# Mutations in a minibinder against a STAS/SEC14 domain-containing protein

The target is a STAS/SEC14 domain-containing protein from *Microscilla marina*.

Target sequence: MPPPVFGVFTGKNKHLISLQQPSNYSLLFHYLLITIMELYQNKFVKITYDQEARICIGNWTEETSTATADDFKEWNQRLVEKIEQYKPMGFLANTLNYKFIITPDLQEWSATNVFGRFAKAGVIRIALTVPEDFYSQVALEQFVDEYEGRRIKNRYFSDLGEAKTWLTSLH

Starting binder sequence: SRLERLEEKREKAKKLYEILYEEAQSSDGGDGSPRKVLQYLVFYPFYWFALEAAIYELAEEEEEEKKKKKKK

Modelled complex:
Amino acid sequence: MPPPVFGVFTGKNKHLISLQQPSNYSLLFHYLLITIMELYQNKFVKITYDQEARICIGNWTEETSTATADDFKEWNQRLVEKIEQYKPMGFLANTLNYKFIITPDLQEWSATNVFGRFAKAGVIRIALTVPEDFYSQVALEQFVDEYEGRRIKNRYFSDLGEAKTWLTSLH
Amino acid sequence: SRLERLEEKREKAKKLYEILYEEAQSSDGGDGSPRKVLQYLVFYPFYWFALEAAIYELAEEEEEEKKKKKKK
Repeated sequence: MPPPVFGVFTGKNKHLISLQQPSNYSLLFHYLLITIMELYQNKFVKITYDQEARICIGNWTEETSTATADDFKEWNQRLVEKIEQYKPMGFLANTLNYKFIITPDLQEWSATNVFGRFAKAGVIRIALTVPEDFYSQVALEQFVDEYEGRRIKNRYFSDLGEAKTWLTSLH
Repeated sequence: SRLERLEEKREKAKKLYEILYEEAQSSDGGDGSPRKVLQYLVFYPFYWFALEAAIYELAEEEEEEKKKKKKK
């Protein structure tokens, strides 16, 4: 591990930092870490916020295969609280490892208690990363609502980078 | 009519999800073929989410237009 760089990272001596390239890389890496905030984590999900892009990101884990209905409600309640607090422009659901199968009753619960609140908080784009097999199935079925001018747009992706690019692009 | 069409799509999506859910439960003890059905059950609710968001927006527009007519 490289030693910490003292005094130089107060942000007051940027010219001295640029003269010593290895310390600049450590500063830049630290800056990048600071712009990504962890908002919540348990064994099922990590919720982060990219302040620069204004994107809230949910990363679900394979442990979701062991989750209960109460776990599902818990992580969605935490998620919607963070969406209301930070009012992101976009939400990225990384569900590549997501294994939880909701019951029809839980699906209705989430529609009532979660997704309408995304719209009210000002979310305008939602991207979902899904396994390639499922993506190939839904690409032709990506939601194209008859209601033109819809404020919230949703899309499926099989690649995380493409999802992030779409979330940050202008219309 | 746009709101009614979206509400009809919502009901169809609900019925489809219920059918898929019942199929997945009956095949959980089987071989690997139920995995695709299970993947659909994980990800299909996000199509329903998009419908709910659209319904919410149209309902808000209708309510605002009714208020405008009453302010006359």

All structures and outcomes here are computed predictions, with no affinity measurements behind them.

## p.Phe46Val and p.Glu61Trp

The mutant carrying p.Phe46Val and p.Glu61Trp in helix 2 performs on a par in silico with the starting design, which remains the reference. Phe46 rests against target Leu128, whereas the smaller valine meets target Ile126 and Asn154 in a shifted pose. Trp61 gives up the glutamate's hydrogen bond to target Tyr147 and finds no lasting partner. Gains and losses may offset each other.

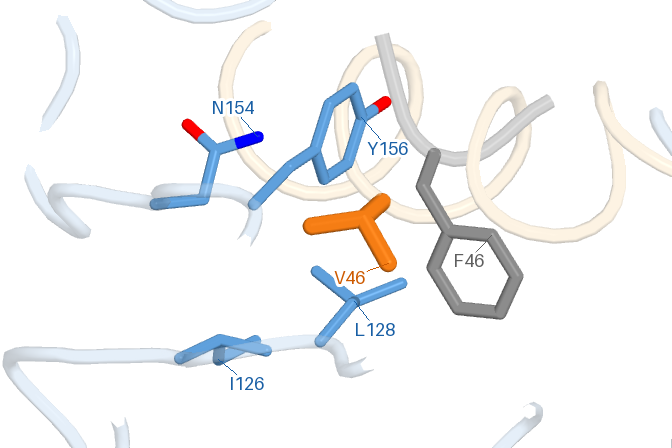
Binder p.Phe46Val, with the old side chain in gray, the new one in orange, and target Ile126, Leu128, Asn154 and Tyr156 in blue. Only one of the repeated predictions is pictured each time, with dashes for its possible hydrogen bonds; the text counts only contacts that most of the models share.

## p.Lys9Phe and p.Glu57Arg

Combining p.Lys9Phe in helix 1 with p.Glu57Arg in helix 2 gives a mutant that underperforms in silico. In the reference, Lys9 only grazes target Glu146, while Glu57 hydrogen-bonds to the backbone of target Arg151 and Ile152. Arginine could be repelled by this positively charged loop, but the mutant cannot be placed reliably, and either mutation may be responsible.

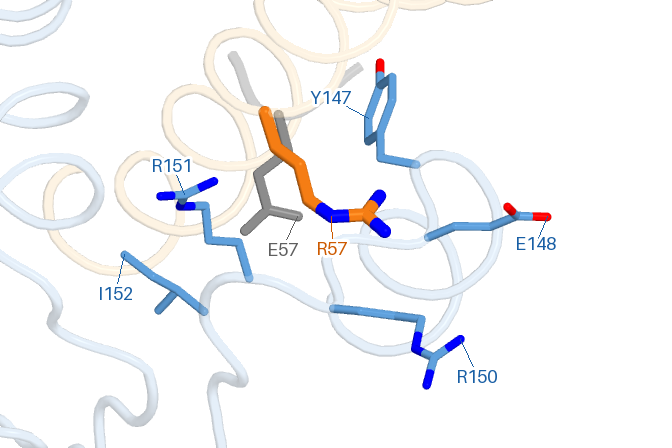
Binder p.Glu57Arg with target Tyr147, Arg150, Arg151 and Ile152.

## p.Phe49Val

On its own, p.Phe49Val in helix 2 leaves predicted performance about level and is not kept. Phe49 lies against a hydrophobic patch formed by target Phe115, Phe118 and Ile126. Valine makes no persistent contact, and the binder shifts. The contacts do not explain why losing the ring costs so little.

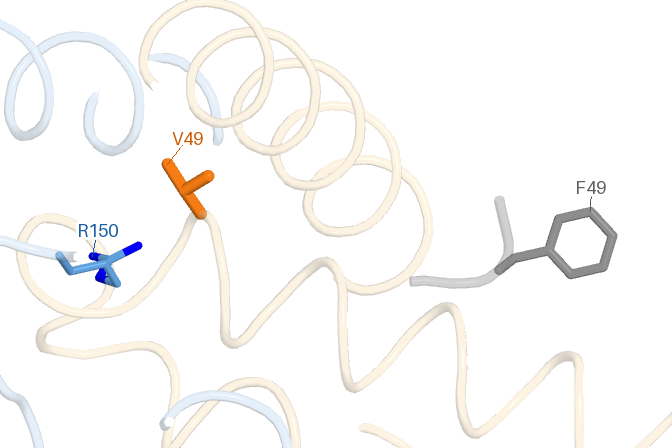
Binder p.Phe49Val with target Arg150, the old binder superimposed on the new pose.

## p.Tyr17Phe and p.Phe43Val

With p.Tyr17Phe and p.Phe43Val, the binder underperforms the reference in silico. Tyr17, in helix 1, hydrogen-bonds to the backbone of target Ile102, and Phe43, in helix 2, sits among target Thr95, Val130, Pro131 and Phe134. The mutant has no dependable pose. Removing a hydroxyl and an aromatic ring together may loosen both helices' hold, though the effects cannot be separated.

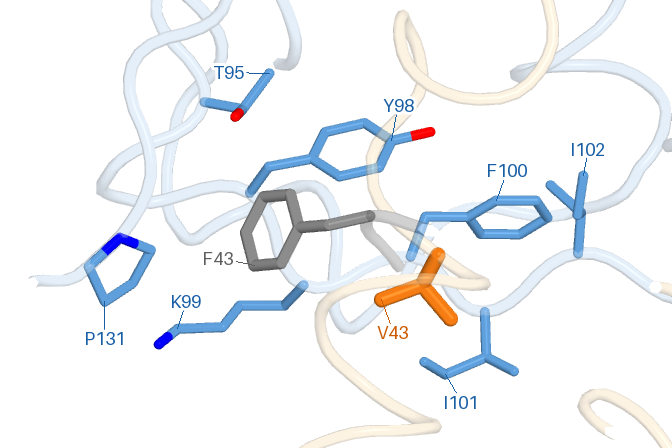
Binder p.Phe43Val, overlaid on the earlier design's pose, with target Thr95, Tyr98, Ile102 and Pro131.

## p.Glu18Met and p.Leu41Gln

The pair p.Glu18Met and p.Leu41Gln roughly matches the reference in silico and is set aside. Glu18 in helix 1 originally touches target Pro104, and Leu41 in helix 2 touches target Ile101. One site becomes less polar and the other more so, but the mutant's placement is too uncertain to show whether these changes compensate.

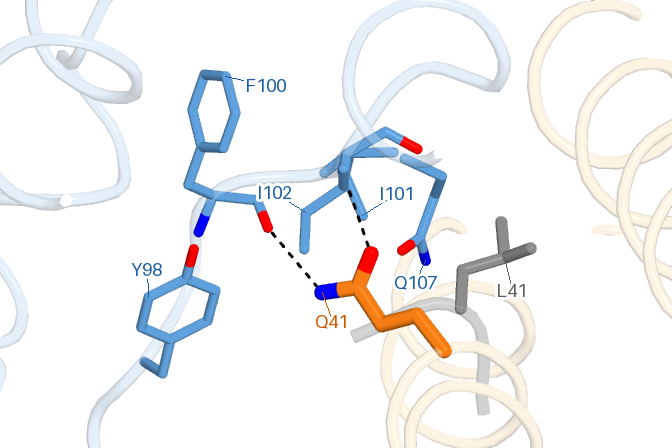
Binder p.Leu41Gln with target Tyr98, Phe100, Ile101, Ile102 and Gln107.

## p.Gln39Tyr and p.Glu52Ile

Two helix 2 mutations, p.Gln39Tyr and p.Glu52Ile, together underperform in silico. In the reference, Gln39 brushes target Pro131, Asp133 and Phe134, and Glu52 leans on target Ala111. Both replacements add hydrophobic surface, but without a trustworthy model of the complex the decline remains unexplained.

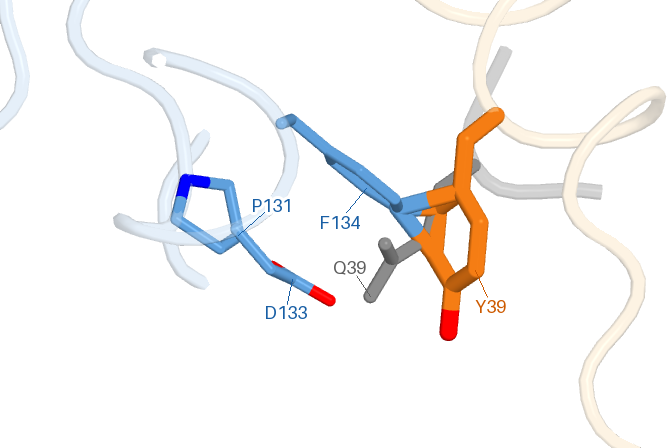
Binder p.Gln39Tyr with target Pro131, Asp133 and Phe134.

## p.Leu38Ala and p.Pro45Asp

Introducing p.Leu38Ala and p.Pro45Asp into helix 2 makes little difference in silico, so the starting design is still the reference. Leu38 skims target Ile101, whereas Ala38 meets target Lys99 in a shifted pose. Asp45 keeps the proline's contact with target Ile102 and adds a hydrogen bond to target Ser110. The cost of placing a charge beside nonpolar residues, or packing lost elsewhere, may cancel that gain.

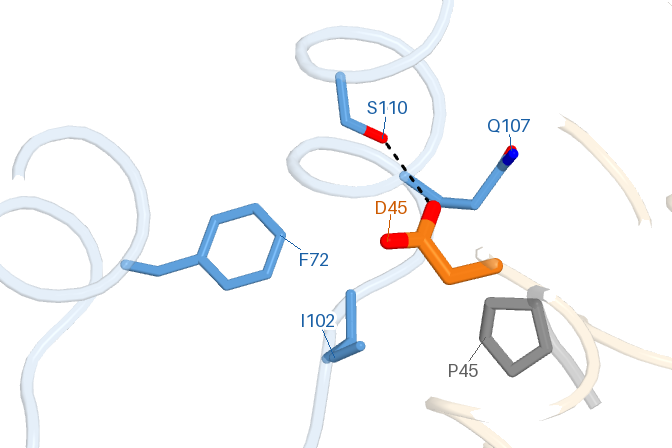
Binder p.Pro45Asp with target Phe72, Ile102, Gln107 and Ser110.

## p.Trp48Ile and p.Glu57Tyr

The helix 2 mutant with p.Trp48Ile and p.Glu57Tyr outperforms in silico and becomes the reference. Ile48 touches target Gln107, as the tryptophan does. Tyr57 trades the glutamate's hydrogen bonds for one to the backbone of target Ala119, and lies against target Ala119, Arg151 and Ile152. A ring with a polar tip plausibly suits this junction of helix and loop, although the contribution of Ile48 is not isolated.

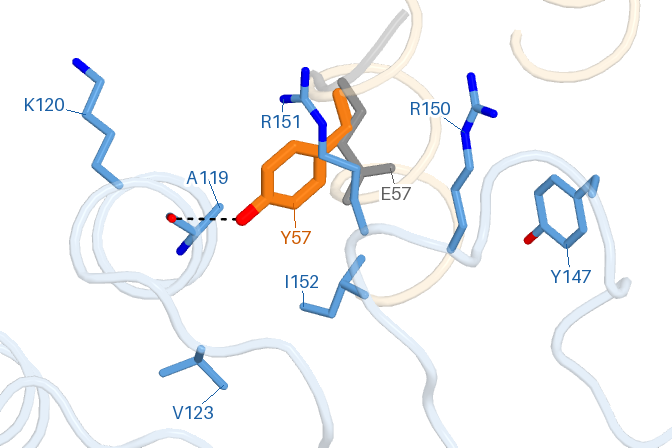
Binder p.Glu57Tyr with target Ala119, Val123, Arg151 and Ile152.

## p.Gln39Arg

The single mutation p.Gln39Arg performs much like the new reference in silico and is not retained. Gln39 here hydrogen-bonds to target Asp133 and touches target Phe134. Arginine forms a salt bridge with that aspartate but also approaches the positive charge of target Lys99. Repulsion may therefore offset the attraction.

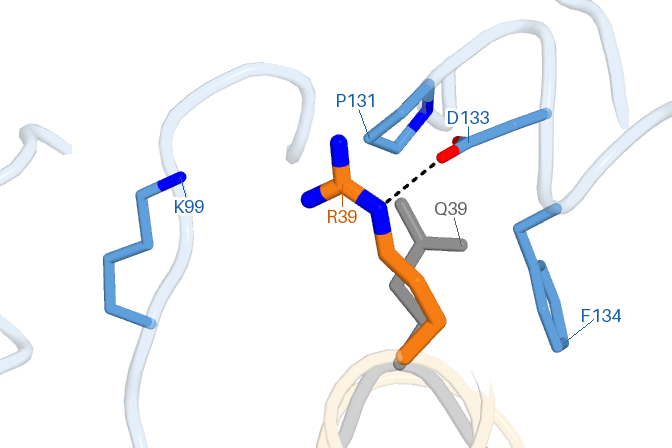
Binder p.Gln39Arg with target Lys99, Pro131, Asp133 and Phe134.

## p.Pro45Tyr

With p.Pro45Tyr alone, the binder outperforms the reference in silico, and the mutation is carried forward. Proline reaches only target Ile102. In a shifted pose, tyrosine also contacts target Phe72, Gln107, Ser110 and Phe115, and hydrogen-bonds to the serine.

Removing proline may benefit helix 2, but aspartate also does that, and bonds to the same serine, without improving the starting design. Filling this partly aromatic pocket is thus the likelier explanation.

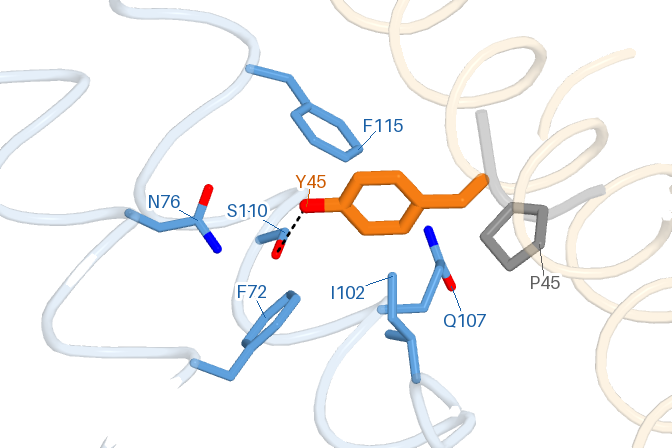
Binder p.Pro45Tyr with target Phe72, Ile102, Gln107, Ser110 and Phe115.

## p.Tyr17Ser and p.Ile48Trp

Pairing p.Tyr17Ser with the reversion p.Ile48Trp yields a mutant that underperforms in silico. Ser17 hydrogen-bonds to target Gln107 but loses the tyrosine's packing against target Pro104 and its bond to the target Ile102 backbone. Trp48 extends beyond the isoleucine's reach to target Ala111 and Phe115. The added contact may fail to make up for the lost ring, or the bulky tryptophan may itself be unfavorable.

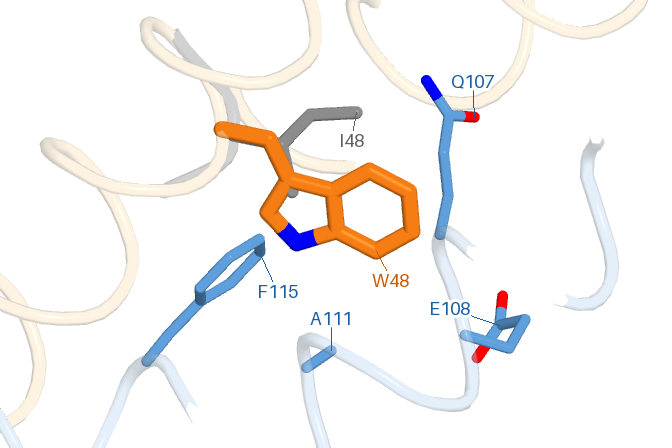
Binder p.Ile48Trp with target Gln107, Glu108, Ala111 and Phe115.

## p.Phe43Val and p.Tyr45Phe

Together, p.Phe43Val and p.Tyr45Phe hold about even in silico, leaving the reference unchanged. Phe45 loses the hydrogen bond to target Ser110 but keeps the tyrosine's packing partners, which suggests that the ring matters more than the hydroxyl. Val43 retains target Phe134 and Tyr156 as neighbors, and exchanges target Val138 and Glu141 for Phe143. A smaller hydrophobic residue appears tolerable there in this background.

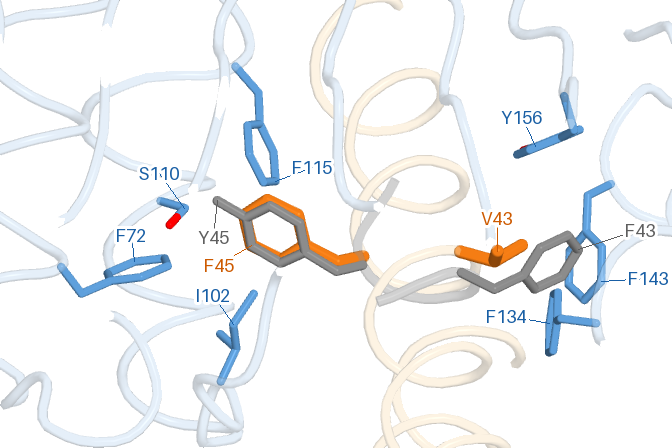
Binder p.Tyr45Phe and p.Phe43Val with target Phe72, Ser110, Phe115, Phe134, Phe143 and Tyr156.

## p.Tyr17Leu and p.Phe43Gly

The mutant bearing p.Tyr17Leu and p.Phe43Gly underperforms by a wide margin in silico. Leu17 still touches target Gln107 but no longer engages target Ile102 or Pro104. Gly43 preserves a backbone hydrogen bond to target Tyr156 while losing all the phenylalanine's packing. Glycine probably leaves a gap that valine partly fills, and it tends to destabilize helices, but the change at binder position 17 may share the blame.

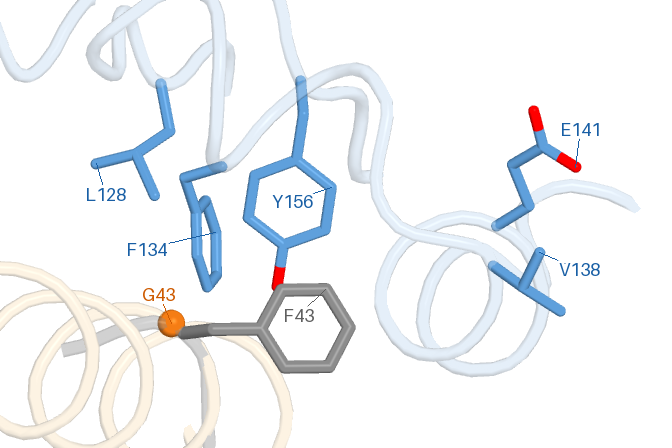
Binder p.Phe43Gly with target Leu128, Phe134, Val138, Glu141 and Tyr156.

## p.Tyr17Phe and p.Phe49Met

The combination of p.Tyr17Phe and p.Phe49Met outperforms in silico, and both mutations enter the reference. Phe17 replaces the hydrogen bond to target Ile102 with packing against that residue, and stays beside target Pro104 and Gln107. Met49 contacts target Phe115, Phe118 and Ile126, just as Phe49 does.

Flexible methionine may fit that patch more comfortably, though neither mutation is tested alone. The hydroxyl of binder Tyr17 appears dispensable here, so the earlier decline with p.Tyr17Phe may reflect its partner mutation or the different background.

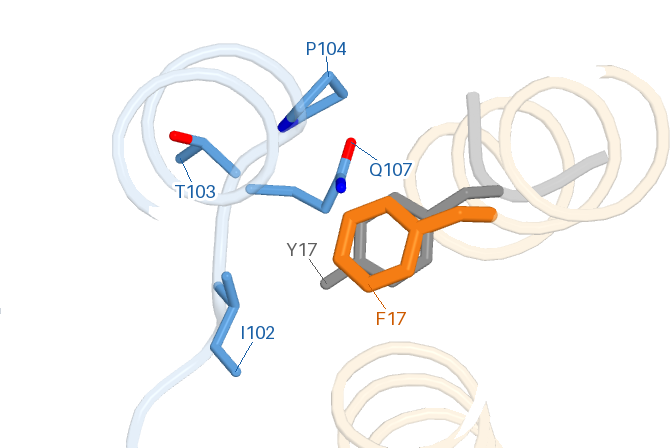
Binder p.Tyr17Phe with target Ile102, Thr103, Pro104 and Gln107.

## p.Ala50Val and p.Ala53Ile

Adding p.Ala50Val and p.Ala53Ile to helix 2 produces a mutant that outperforms the reference in silico and replaces it. Val50 keeps the alanine's contact with target Asn154 and adds target Ile126. Ile53 remains against target Ile152 and also reaches target Phe118 and Ala119. The larger side chains probably fill hydrophobic space that the alanines leave open, although their separate contributions are unknown.

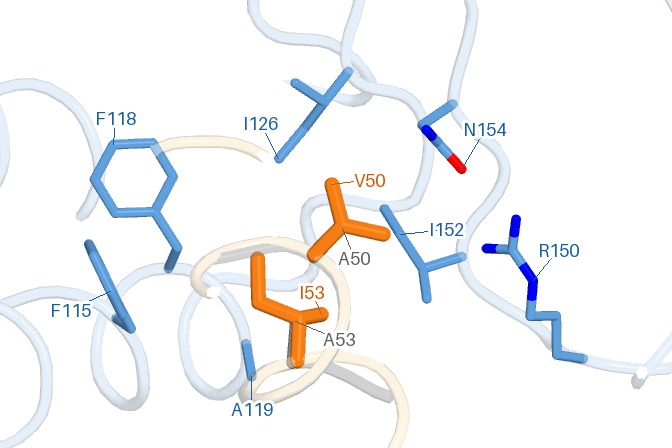
Binder p.Ala53Ile and p.Ala50Val with target Phe118, Ala119, Ile126, Ile152 and Asn154.

## p.Tyr56Val and p.Glu61Tyr

Farther along helix 2, p.Tyr56Val and p.Glu61Tyr bring no clear change in silico and are not adopted. Val56 keeps the tyrosine's contact with target Ala119 but loses target Lys120. Neither glutamate nor tyrosine at binder position 61 engages the target consistently, so both sites seem peripheral.

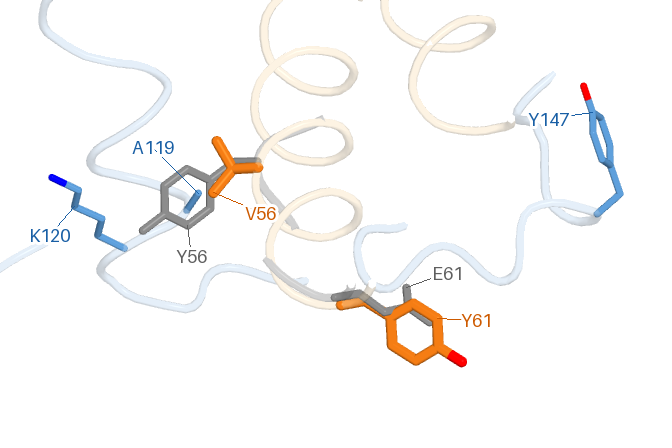
Binder p.Tyr56Val and p.Glu61Tyr with target Ala119, Lys120 and Tyr147.

## The final design and what the predictions favor

The best design carries p.Tyr17Phe, p.Pro45Tyr, p.Trp48Ile, p.Phe49Met, p.Ala50Val, p.Ala53Ile and p.Glu57Tyr. It far outperforms the starting design in silico, and its interface is predicted with confidence.

Final binder sequence: SRLERLEEKREKAKKLFEILYEEAQSSDGGDGSPRKVLQYLVFYYFYIMVLEIAIYYLAEEEEEEKKKKKKK

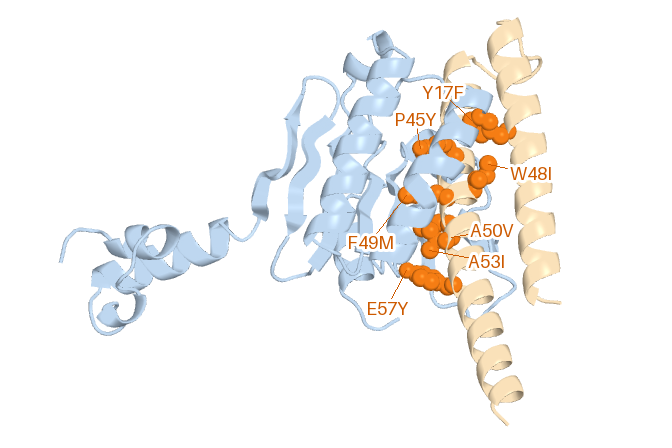
The final complex, with the target in pale blue, the binder in pale orange, and side chains that differ from the start as orange spheres.

The predictions favor a largely hydrophobic face on binder helix 2, supported by helix 1. The clearest preference is for an aromatic ring at binder position 45, against target Phe72, Ile102 and Phe115. Evidence from paired mutations supports a ring at position 17 beside target Pro104, medium-sized hydrophobic side chains at 48, 49, 50 and 53, and tyrosine at 57, where it can both pack and hydrogen-bond to the target backbone. Binder position 43 appears to need a hydrophobic side chain against target Phe134, with phenylalanine the safer choice.

The predictions disfavor mutants with glycine at binder position 43, serine or leucine at 17, arginine at 57, or tyrosine at 39 alongside isoleucine at 52, though all come from paired changes. A salt bridge from position 39 or an aromatic residue at 61 brings no evident gain. Overall, filling the target's nonpolar surfaces seems to do more for predicted binding than adding polar contacts.